Mutating a minibinder against an Activator of Hsp90 ATPase homologue 1/2-like protein

The target was the Activator of Hsp90 ATPase homologue 1/2-like C-terminal domain-containing protein from Actinomycetes.

Target sequence: MDTSLSYTFTVEQTPEQAFAAITDVRAWWSGTITGPTDELGAVFSYTVPDIHWSEFRITELEPGRRVAWLVTDSWLSFPADKEEWTGTTVVFDITERDGSTEVRFTHEGLYPQAECYQVCSRAWGEYVTGSLRTLIAAGAGRPNSFEGPEALAAAQTGAAFS

Starting binder sequence: QPLREYFEAMSLEERREEMENLLIIMQDAFDYYDRNGLFTPEQREKFLRAVRQAEDYLAAGGTEEAFNLLDPDHFDVLGFVYLFAA

Predicted starting complex, target first:
Amino acid sequence: MDTSLSYTFTVEQTPEQAFAAITDVRAWWSGTITGPTDELGAVFSYTVPDIHWSEFRITELEPGRRVAWLVTDSWLSFPADKEEWTGTTVVFDITERDGSTEVRFTHEGLYPQAECYQVCSRAWGEYVTGSLRTLIAAGAGRPNSFEGPEALAAAQTGAAFS
Amino acid sequence: QPLREYFEAMSLEERREEMENLLIIMQDAFDYYDRNGLFTPEQREKFLRAVRQAEDYLAAGGTEEAFNLLDPDHFDVLGFVYLFAA
């Protein structure tokens, strides 16, 4: 109840490189993203057909330090409370530590008591510590794709982010 | 299988609760893929088998014995299904 969902990872790249990757949301989260993802006050959206859509406003954008998105509207098919994400905030904090860069992801307001917590926690872990970290460290992420049998074929050959 | 090990670290109640949410997502994903013709026949059968295994597991009460009947292909499908949640 007291602790929002959080993940932390470290990369050798600079805070500025981590910041650039984080704001390039289509490169690590989803090609379904519509709207600007790198402008303060911009509104963007994320869609998984029939299962999840969310709308975000970028409320903080501090180069090399911090990105925050307010979830302004949302719908998830599987929890009883379809709007559990609405009013929560997604936050990335970037800190230089002893020649490396730490990225801390927090979904503020998403607590263990939320119905979606375990499932959304696993999904966020795959996107953040898998896809985003790899985008920063190696120059390519693995954003989701829900079109065609190629997305399913990738899953059949192994986990998308492992 | 890393996802199987992830579930094994949960209590039986936690596994059941998580599978209940995943089954809803699996059903929604299946319906989307099926009505839009996005499956090959082999993919469709694999996905349906995973749905049936989740249903059987929950109908049996989410016991350790029922969990042990879930096959590796089931966990491959679940790994894909998790990506739909966020």

Every structure and outcome below came from computation, and none was measured.

Mutant 1. With N21Q in the binder, affinity was predicted to rise. In helix 2, N21 had rested against target F78 and hydrogen-bonded to the backbone of target E115. Glutamine kept both interactions and also lay against E115, while binder A86 gained contact with target A123. The extra methylene probably let the same amide group reach its partner with a closer fit. This mutant became the running best.

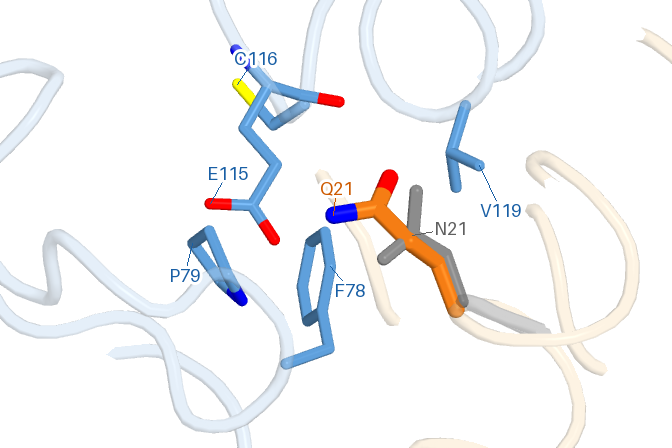
N21Q beside target F78, E115 and V119, with the old side chain gray, the new one orange and target residues blue. Only one of the repeated predictions is pictured each time, with dashes for its possible hydrogen bonds; the text counts only contacts that most of the models share.

Mutant 2. Binding was evaluated for Q21H with A85Q, which hurt it severely in the prediction. No reliable arrangement of the complex emerged. Binder Q21 had bonded to target E115, and A85, in the terminal loop, had touched target F78 and V119 while its backbone bonded to target H52. Glutamine may have been too large there, but this pair could not separate the two mutations.

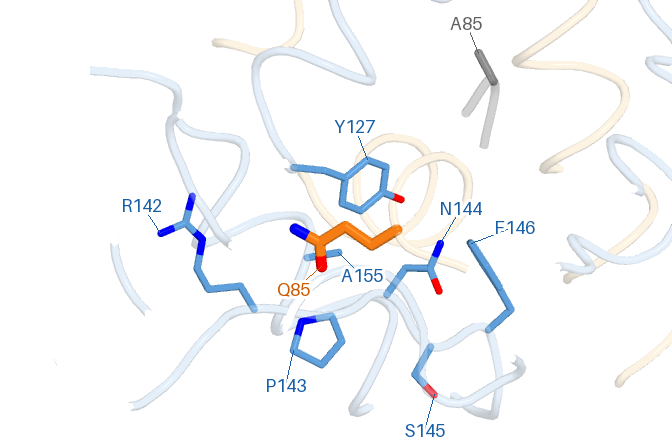
A85Q, laid onto the earlier design's pose, with target Y127, N144 and F146.

Mutant 3. The modelled interaction of the L3Y and L83P mutant was far weaker than that of the running best, and its placement was uncertain. L3, in helix 1, had leaned on target R122. L83, in helix 5, had contacted target E126 and Y127, with a backbone hydrogen bond to the latter. Proline lacks an amide hydrogen and distorts helices, making it a plausible cause, though L3Y may have contributed.

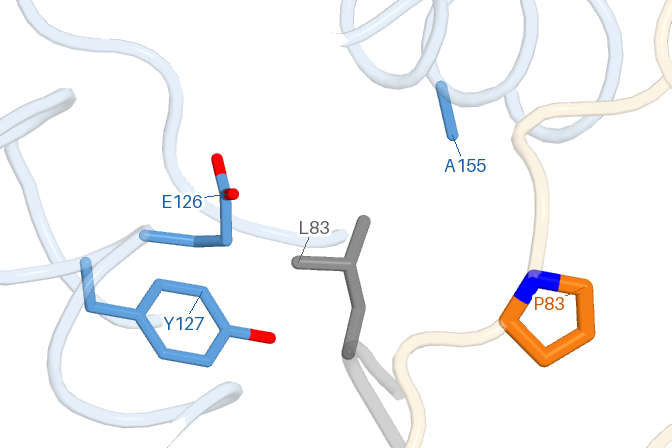
L83P, laid onto the earlier design's pose, with target E126, Y127 and A155.

Mutant 4. Once Y32R was in the sequence, predicted affinity was much lower. The helix 2 tyrosine had lain against target P49. Arginine instead formed a salt bridge and a hydrogen bond with target D50 and touched target I51 and S77. The binder also moved: its Y6, E18 and Q21 left target R122, V119 and F78, respectively. The new charge pair apparently did not make up for losing the ring and the original fit.

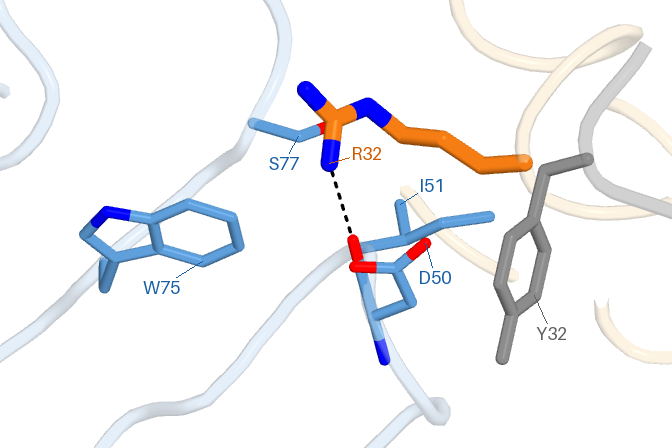
Y32R, with the old binder laid onto the new pose, near target D50, I51 and S77.

Mutant 5. When the binder took on Y32F and A86H, the result was a large predicted loss of binding, with no dependable docking. Y32F kept the ring that had met target P49 but removed its hydroxyl. A86, the last residue, had nestled against target W85, A123 and W124, its backbone bonding to target W29 and Y46. Crowding by histidine seemed the likelier problem, although neither mutation was tested alone.

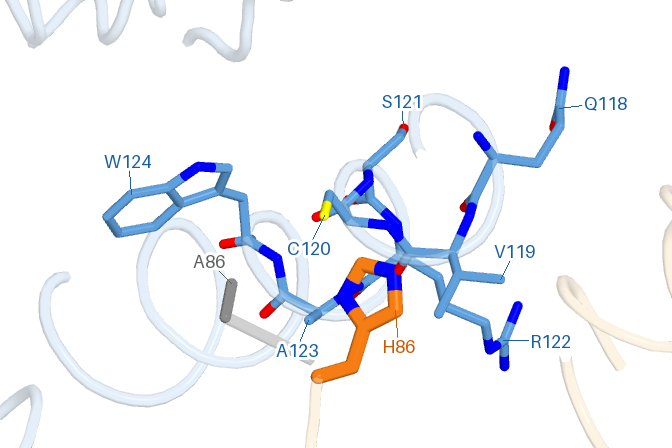
A86H, laid onto the earlier design's pose, with target C120, A123 and W124.

Mutant 6. Putting Y82D into the binder made computed affinity fall sharply. In helix 5, the tyrosine had covered target V119 and R122, and without it the binder could not be placed with confidence. Aspartate might in principle pair with arginine, but it is short and costly to bury. The position probably needed the broad surface of a ring.

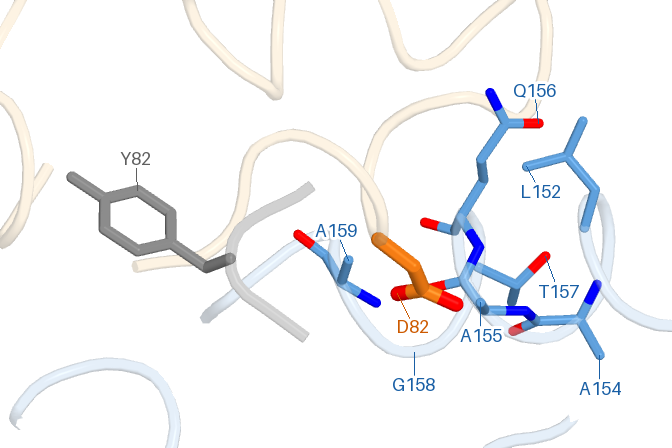
Y82D, laid onto the earlier design's pose, with target L152, A155 and Q156.

Mutant 7. With Q21N and Y33F, the binder's affinity was predicted to fall. The restored asparagine still touched target F78 but lost both the contact and the hydrogen bond with target E115. In helix 2, F33 kept the tyrosine's contact with target L152 and added target F146. Since N21Q alone had been favorable, its reversal was the simpler explanation.

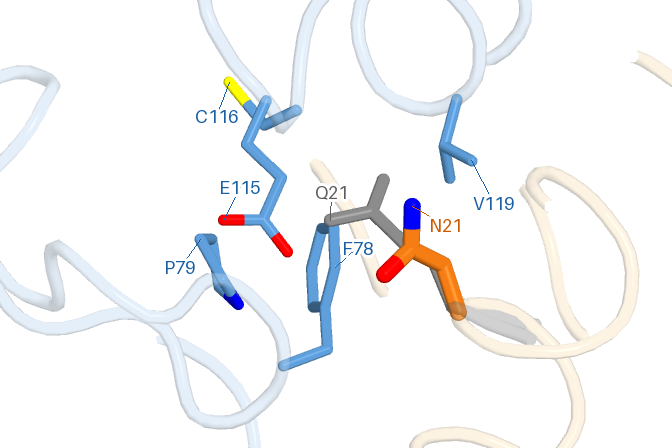
Q21N beside target F78, E115 and V119.

Mutant 8. Binding was evaluated for D28L with F84M, which the prediction found helpful. In helix 2, L28 gave up the aspartate's hydrogen bond to target S77 but stayed against target I51, a nonpolar neighbor better matched to leucine. In helix 5, M84 kept the phenylalanine's contacts with target V48, I51 and F146 and reached target L152, perhaps through its flexibility. Binder K46 and F47 also met target F161, although binder D31 came near the similarly charged target D50. Neither mutation could be credited alone, and both joined N21Q in the running best.

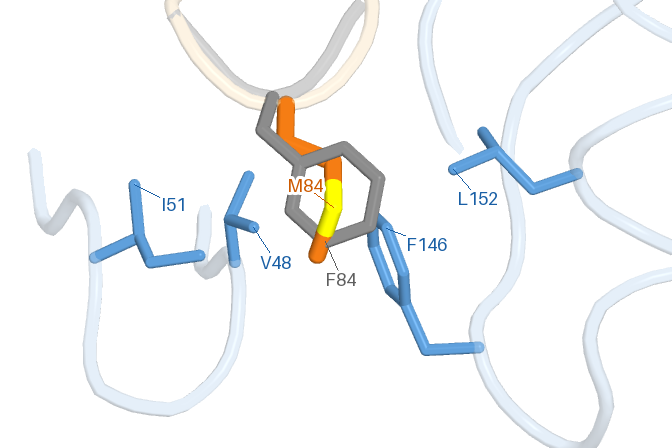
F84M among target V48, I51, F146 and L152.

Mutant 9. The F80S mutant kept roughly the modelled binding strength of the running best. The helix 5 phenylalanine had spanned target P149, L152, A153 and F161. Serine instead hydrogen-bonded to the backbone of target L152 and touched target Q156, while binder Y33 and F39 moved from target P149 to L152. These rearrangements may have offset the missing ring. The mutation was not carried forward.

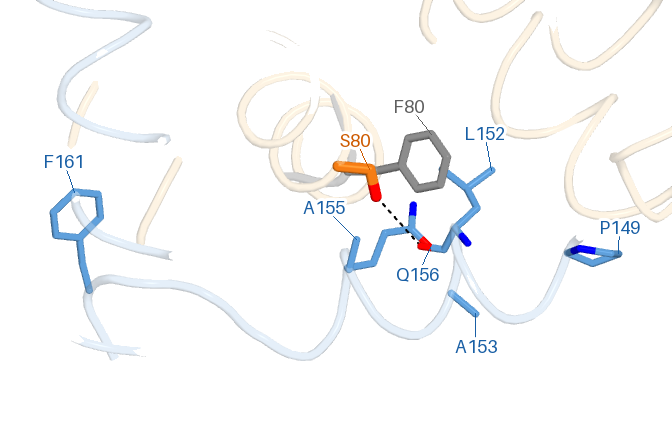
F80S with target P149, L152, Q156 and F161.

Mutant 10. Once L28V and Q43N were in the sequence, computed affinity was lower. V28 still contacted target I51 and added target D50. In helix 3, Q43 had touched target P149 and F161 and hydrogen-bonded to target E150, whereas N43 met only target L152. Asparagine may have been too short to hold that bond, but valine is also less favorable in a helix than leucine, so either could have mattered.

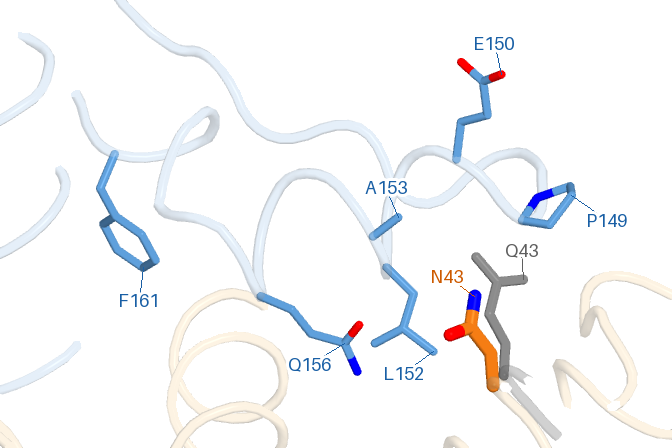
Q43N with target P149, E150, L152 and F161.

Mutant 11. When the binder took on Q21H and Y33F, the result was essentially no change in predicted binding. H21 kept the contacts with target F78 and E115, hydrogen-bonding to the glutamate's side chain in place of its backbone. F33 lay against target G148 and P149 just as the tyrosine had, suggesting that the hydroxyl was dispensable. The running best stayed as it was.

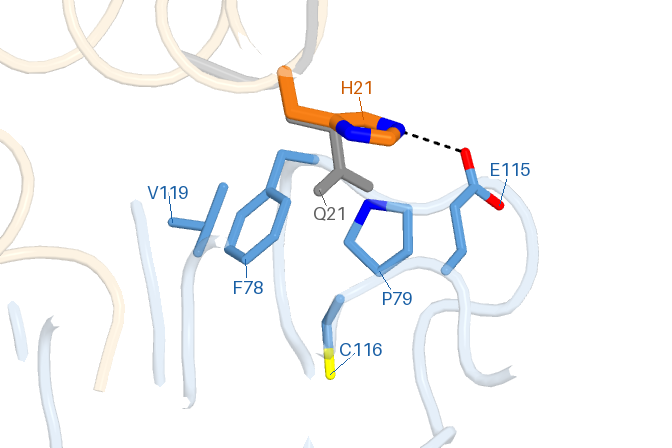
Q21H beside target F78, E115 and V119.

Mutant 12. Putting L28F and Y33D into the binder made modelled affinity fall. F28 spread beyond target I51 to D50 and S77. D33 made no lasting contact where the tyrosine had covered target G148 and P149, and binder L38 and F39 left target E147 and P149. Trading a ring for a charge probably loosened this patch, though the extra bulk at binder position 28 may also have cost something.

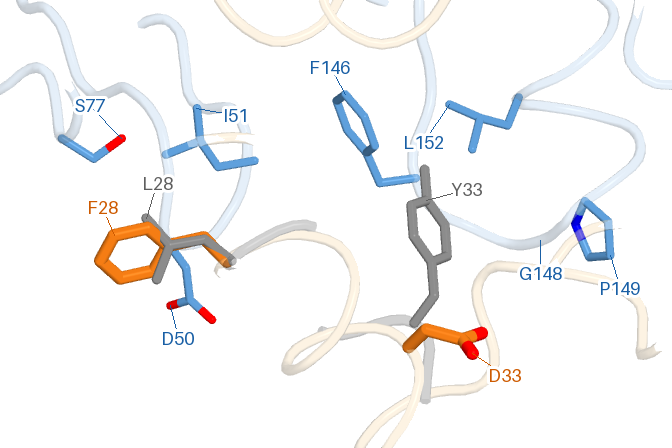
L28F and Y33D with target D50, I51, G148 and P149.

Mutant 13. With F47I and A85G, the binder's affinity was predicted to drop. In helix 3, I47 retained the contact with target F161. G85 only grazed its surroundings, including target H52 and F78, where alanine had made a backbone hydrogen bond and a firm contact, respectively. Losing the methyl group may have left the tail too flexible, although F47I was not ruled out.

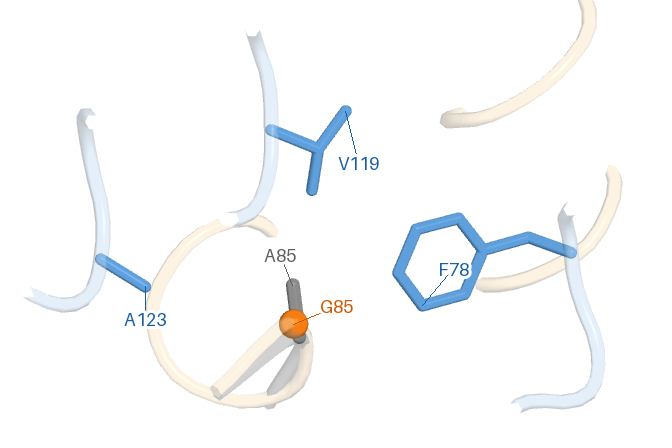
A85G with target F78, V119 and A123.

Mutant 14. Binding was evaluated for Q21H with D76R, which neither helped nor hurt appreciably in the prediction. H21 again contacted target F78 and bonded to target E115. In helix 5, D76 had touched target A160, while R76 merely brushed target Q156, and binder K46 and V77 left target F161. Tolerance of a charge reversal suggested that binder position 76 contributed little. Neither mutation was kept.

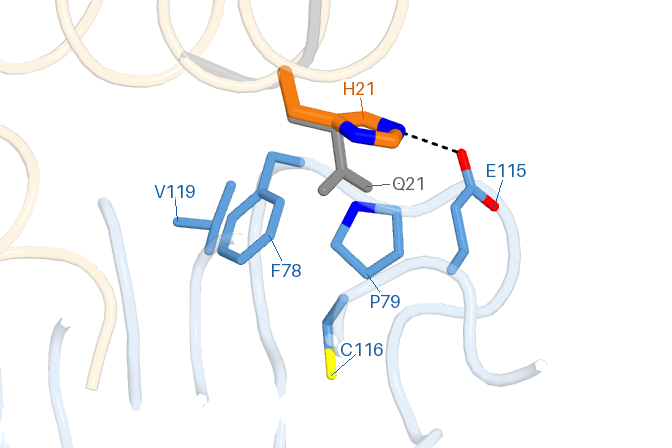
Q21H near target F78, P79 and E115.

Mutant 15. The modelled interaction of the A29F and M84R mutant was much weaker than that of the running best. In helix 2, A29 had scarcely reached target I51, but F29 pressed against target V48, I51 and F146, the patch that binder M84 had occupied. R84 retained only target F146. A charge probably suited this nonpolar site poorly, and the new ring may have competed for the same space.

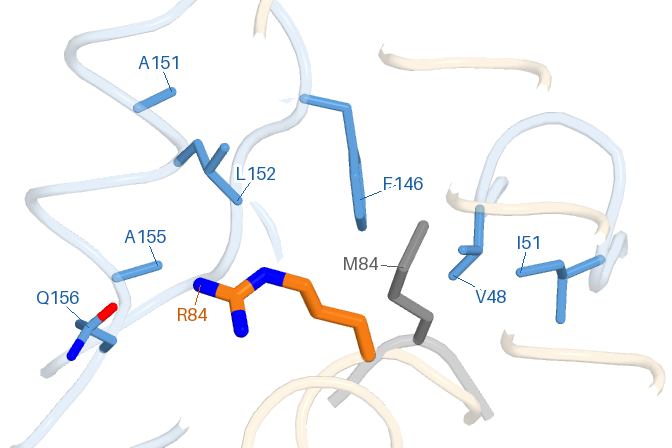
M84R with target V48, I51, F146 and L152.

Mutant 16. Once A85K was in the sequence, predicted affinity was far lower, and no trustworthy complex was obtained. Alanine had fitted against target F78 with its backbone bonded to target H52. This lone mutation suggested that the site lacked room for a long, charged side chain. Together with the glutamine and glycine mutants, it pointed to a need for something small that still made contact.

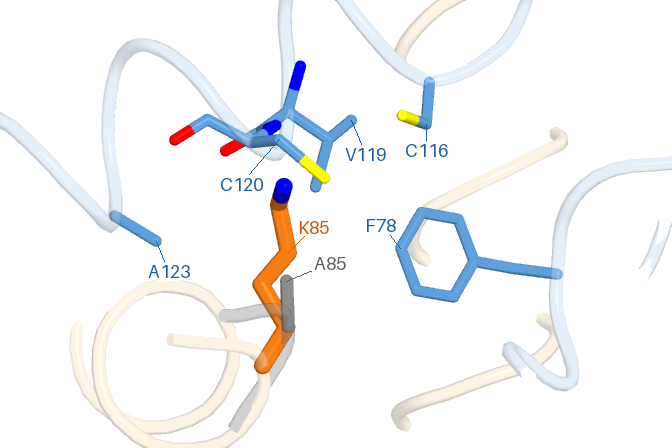
A85K, laid onto the earlier design's pose, with target F78, V119 and C120.

Mutant 17. When the binder took on Q21H alone, the result was about the same predicted binding. Like glutamine, histidine touched target F78 and E115 and could supply a hydrogen bond, here to the glutamate's side chain. Its tolerance in isolation implicated A85Q in mutant 2, although that had been built on an earlier design. Glutamine was retained.

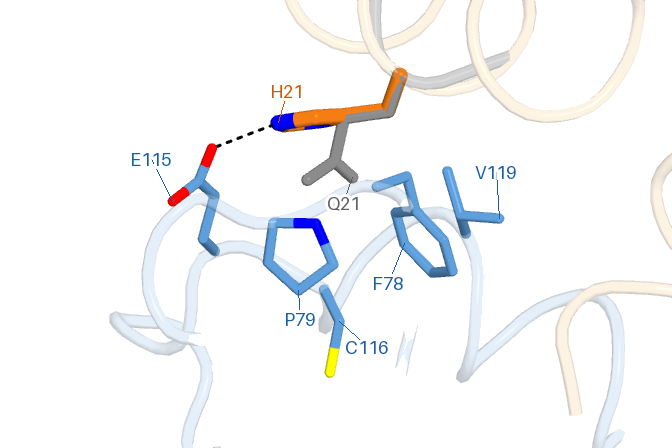
Q21H with target F78, E115 and C116.

Mutant 18. Putting I25T and D76T into the binder made computed affinity fall steeply and left the binding geometry unresolved. In helix 2, I25 had bridged target I51 and F78, whereas D76 had touched only target A160. Because position 76 had tolerated arginine, the smaller, more polar threonine at position 25 was the likelier cause, though this was not isolated.

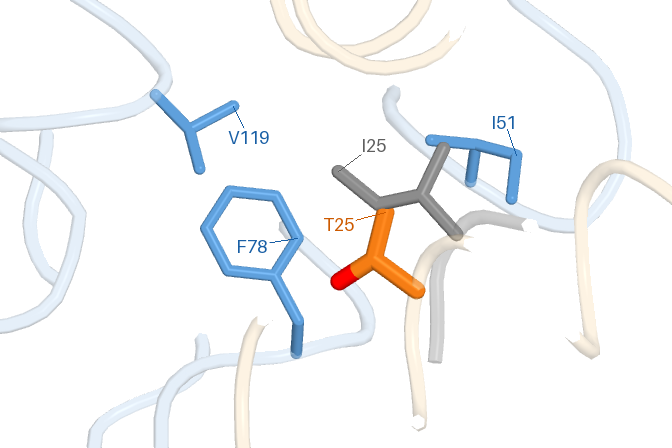
I25T with target I51, F78 and V119.

The best design overall was mutant 8, carrying N21Q, D28L and F84M. It was predicted to bind far better than the start, with a confidently modelled interface.

Final binder sequence: QPLREYFEAMSLEERREEMEQLLIIMQLAFDYYDRNGLFTPEQREKFLRAVRQAEDYLAAGGTEEAFNLLDPDHFDVLGFVYLMAA

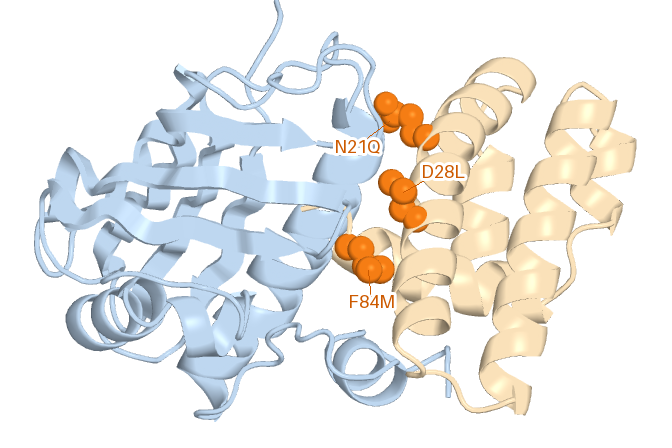
The whole final complex, with the target pale blue, the binder pale orange and side chains that differ from the start as orange spheres.

For this target, the predictions favored an interface carried by helix 2, the end of helix 5 and a small-sided tail. Binder A85 and A86 placed their backbone against target H52, W29 and Y46, and every mutant that changed either alanine fared worse. Just before them, the favored residues were aromatic Y82 over target V119 and R122, L83 with its backbone bond to target Y127, and uncharged, nonpolar M84 against target V48, I51, F146 and L152.

Along binder helix 2, the predictions favored glutamine or histidine at 21 to reach target E115, isoleucine at 25 and leucine at 28 against target I51, tyrosine at 32 on target P49, and an aromatic ring at 33. Binder Q43, bonded to target E150, also appeared worth keeping, while positions 76 and 80 were more forgiving. Several of these preferences rested on paired mutations and remained tentative. The changes to avoid, on these predictions, were bulk or glycine in the tail, proline at 83, and charges in place of the binder's contacting side chains at 32, 33, 82 and 84, even where a new salt bridge could form.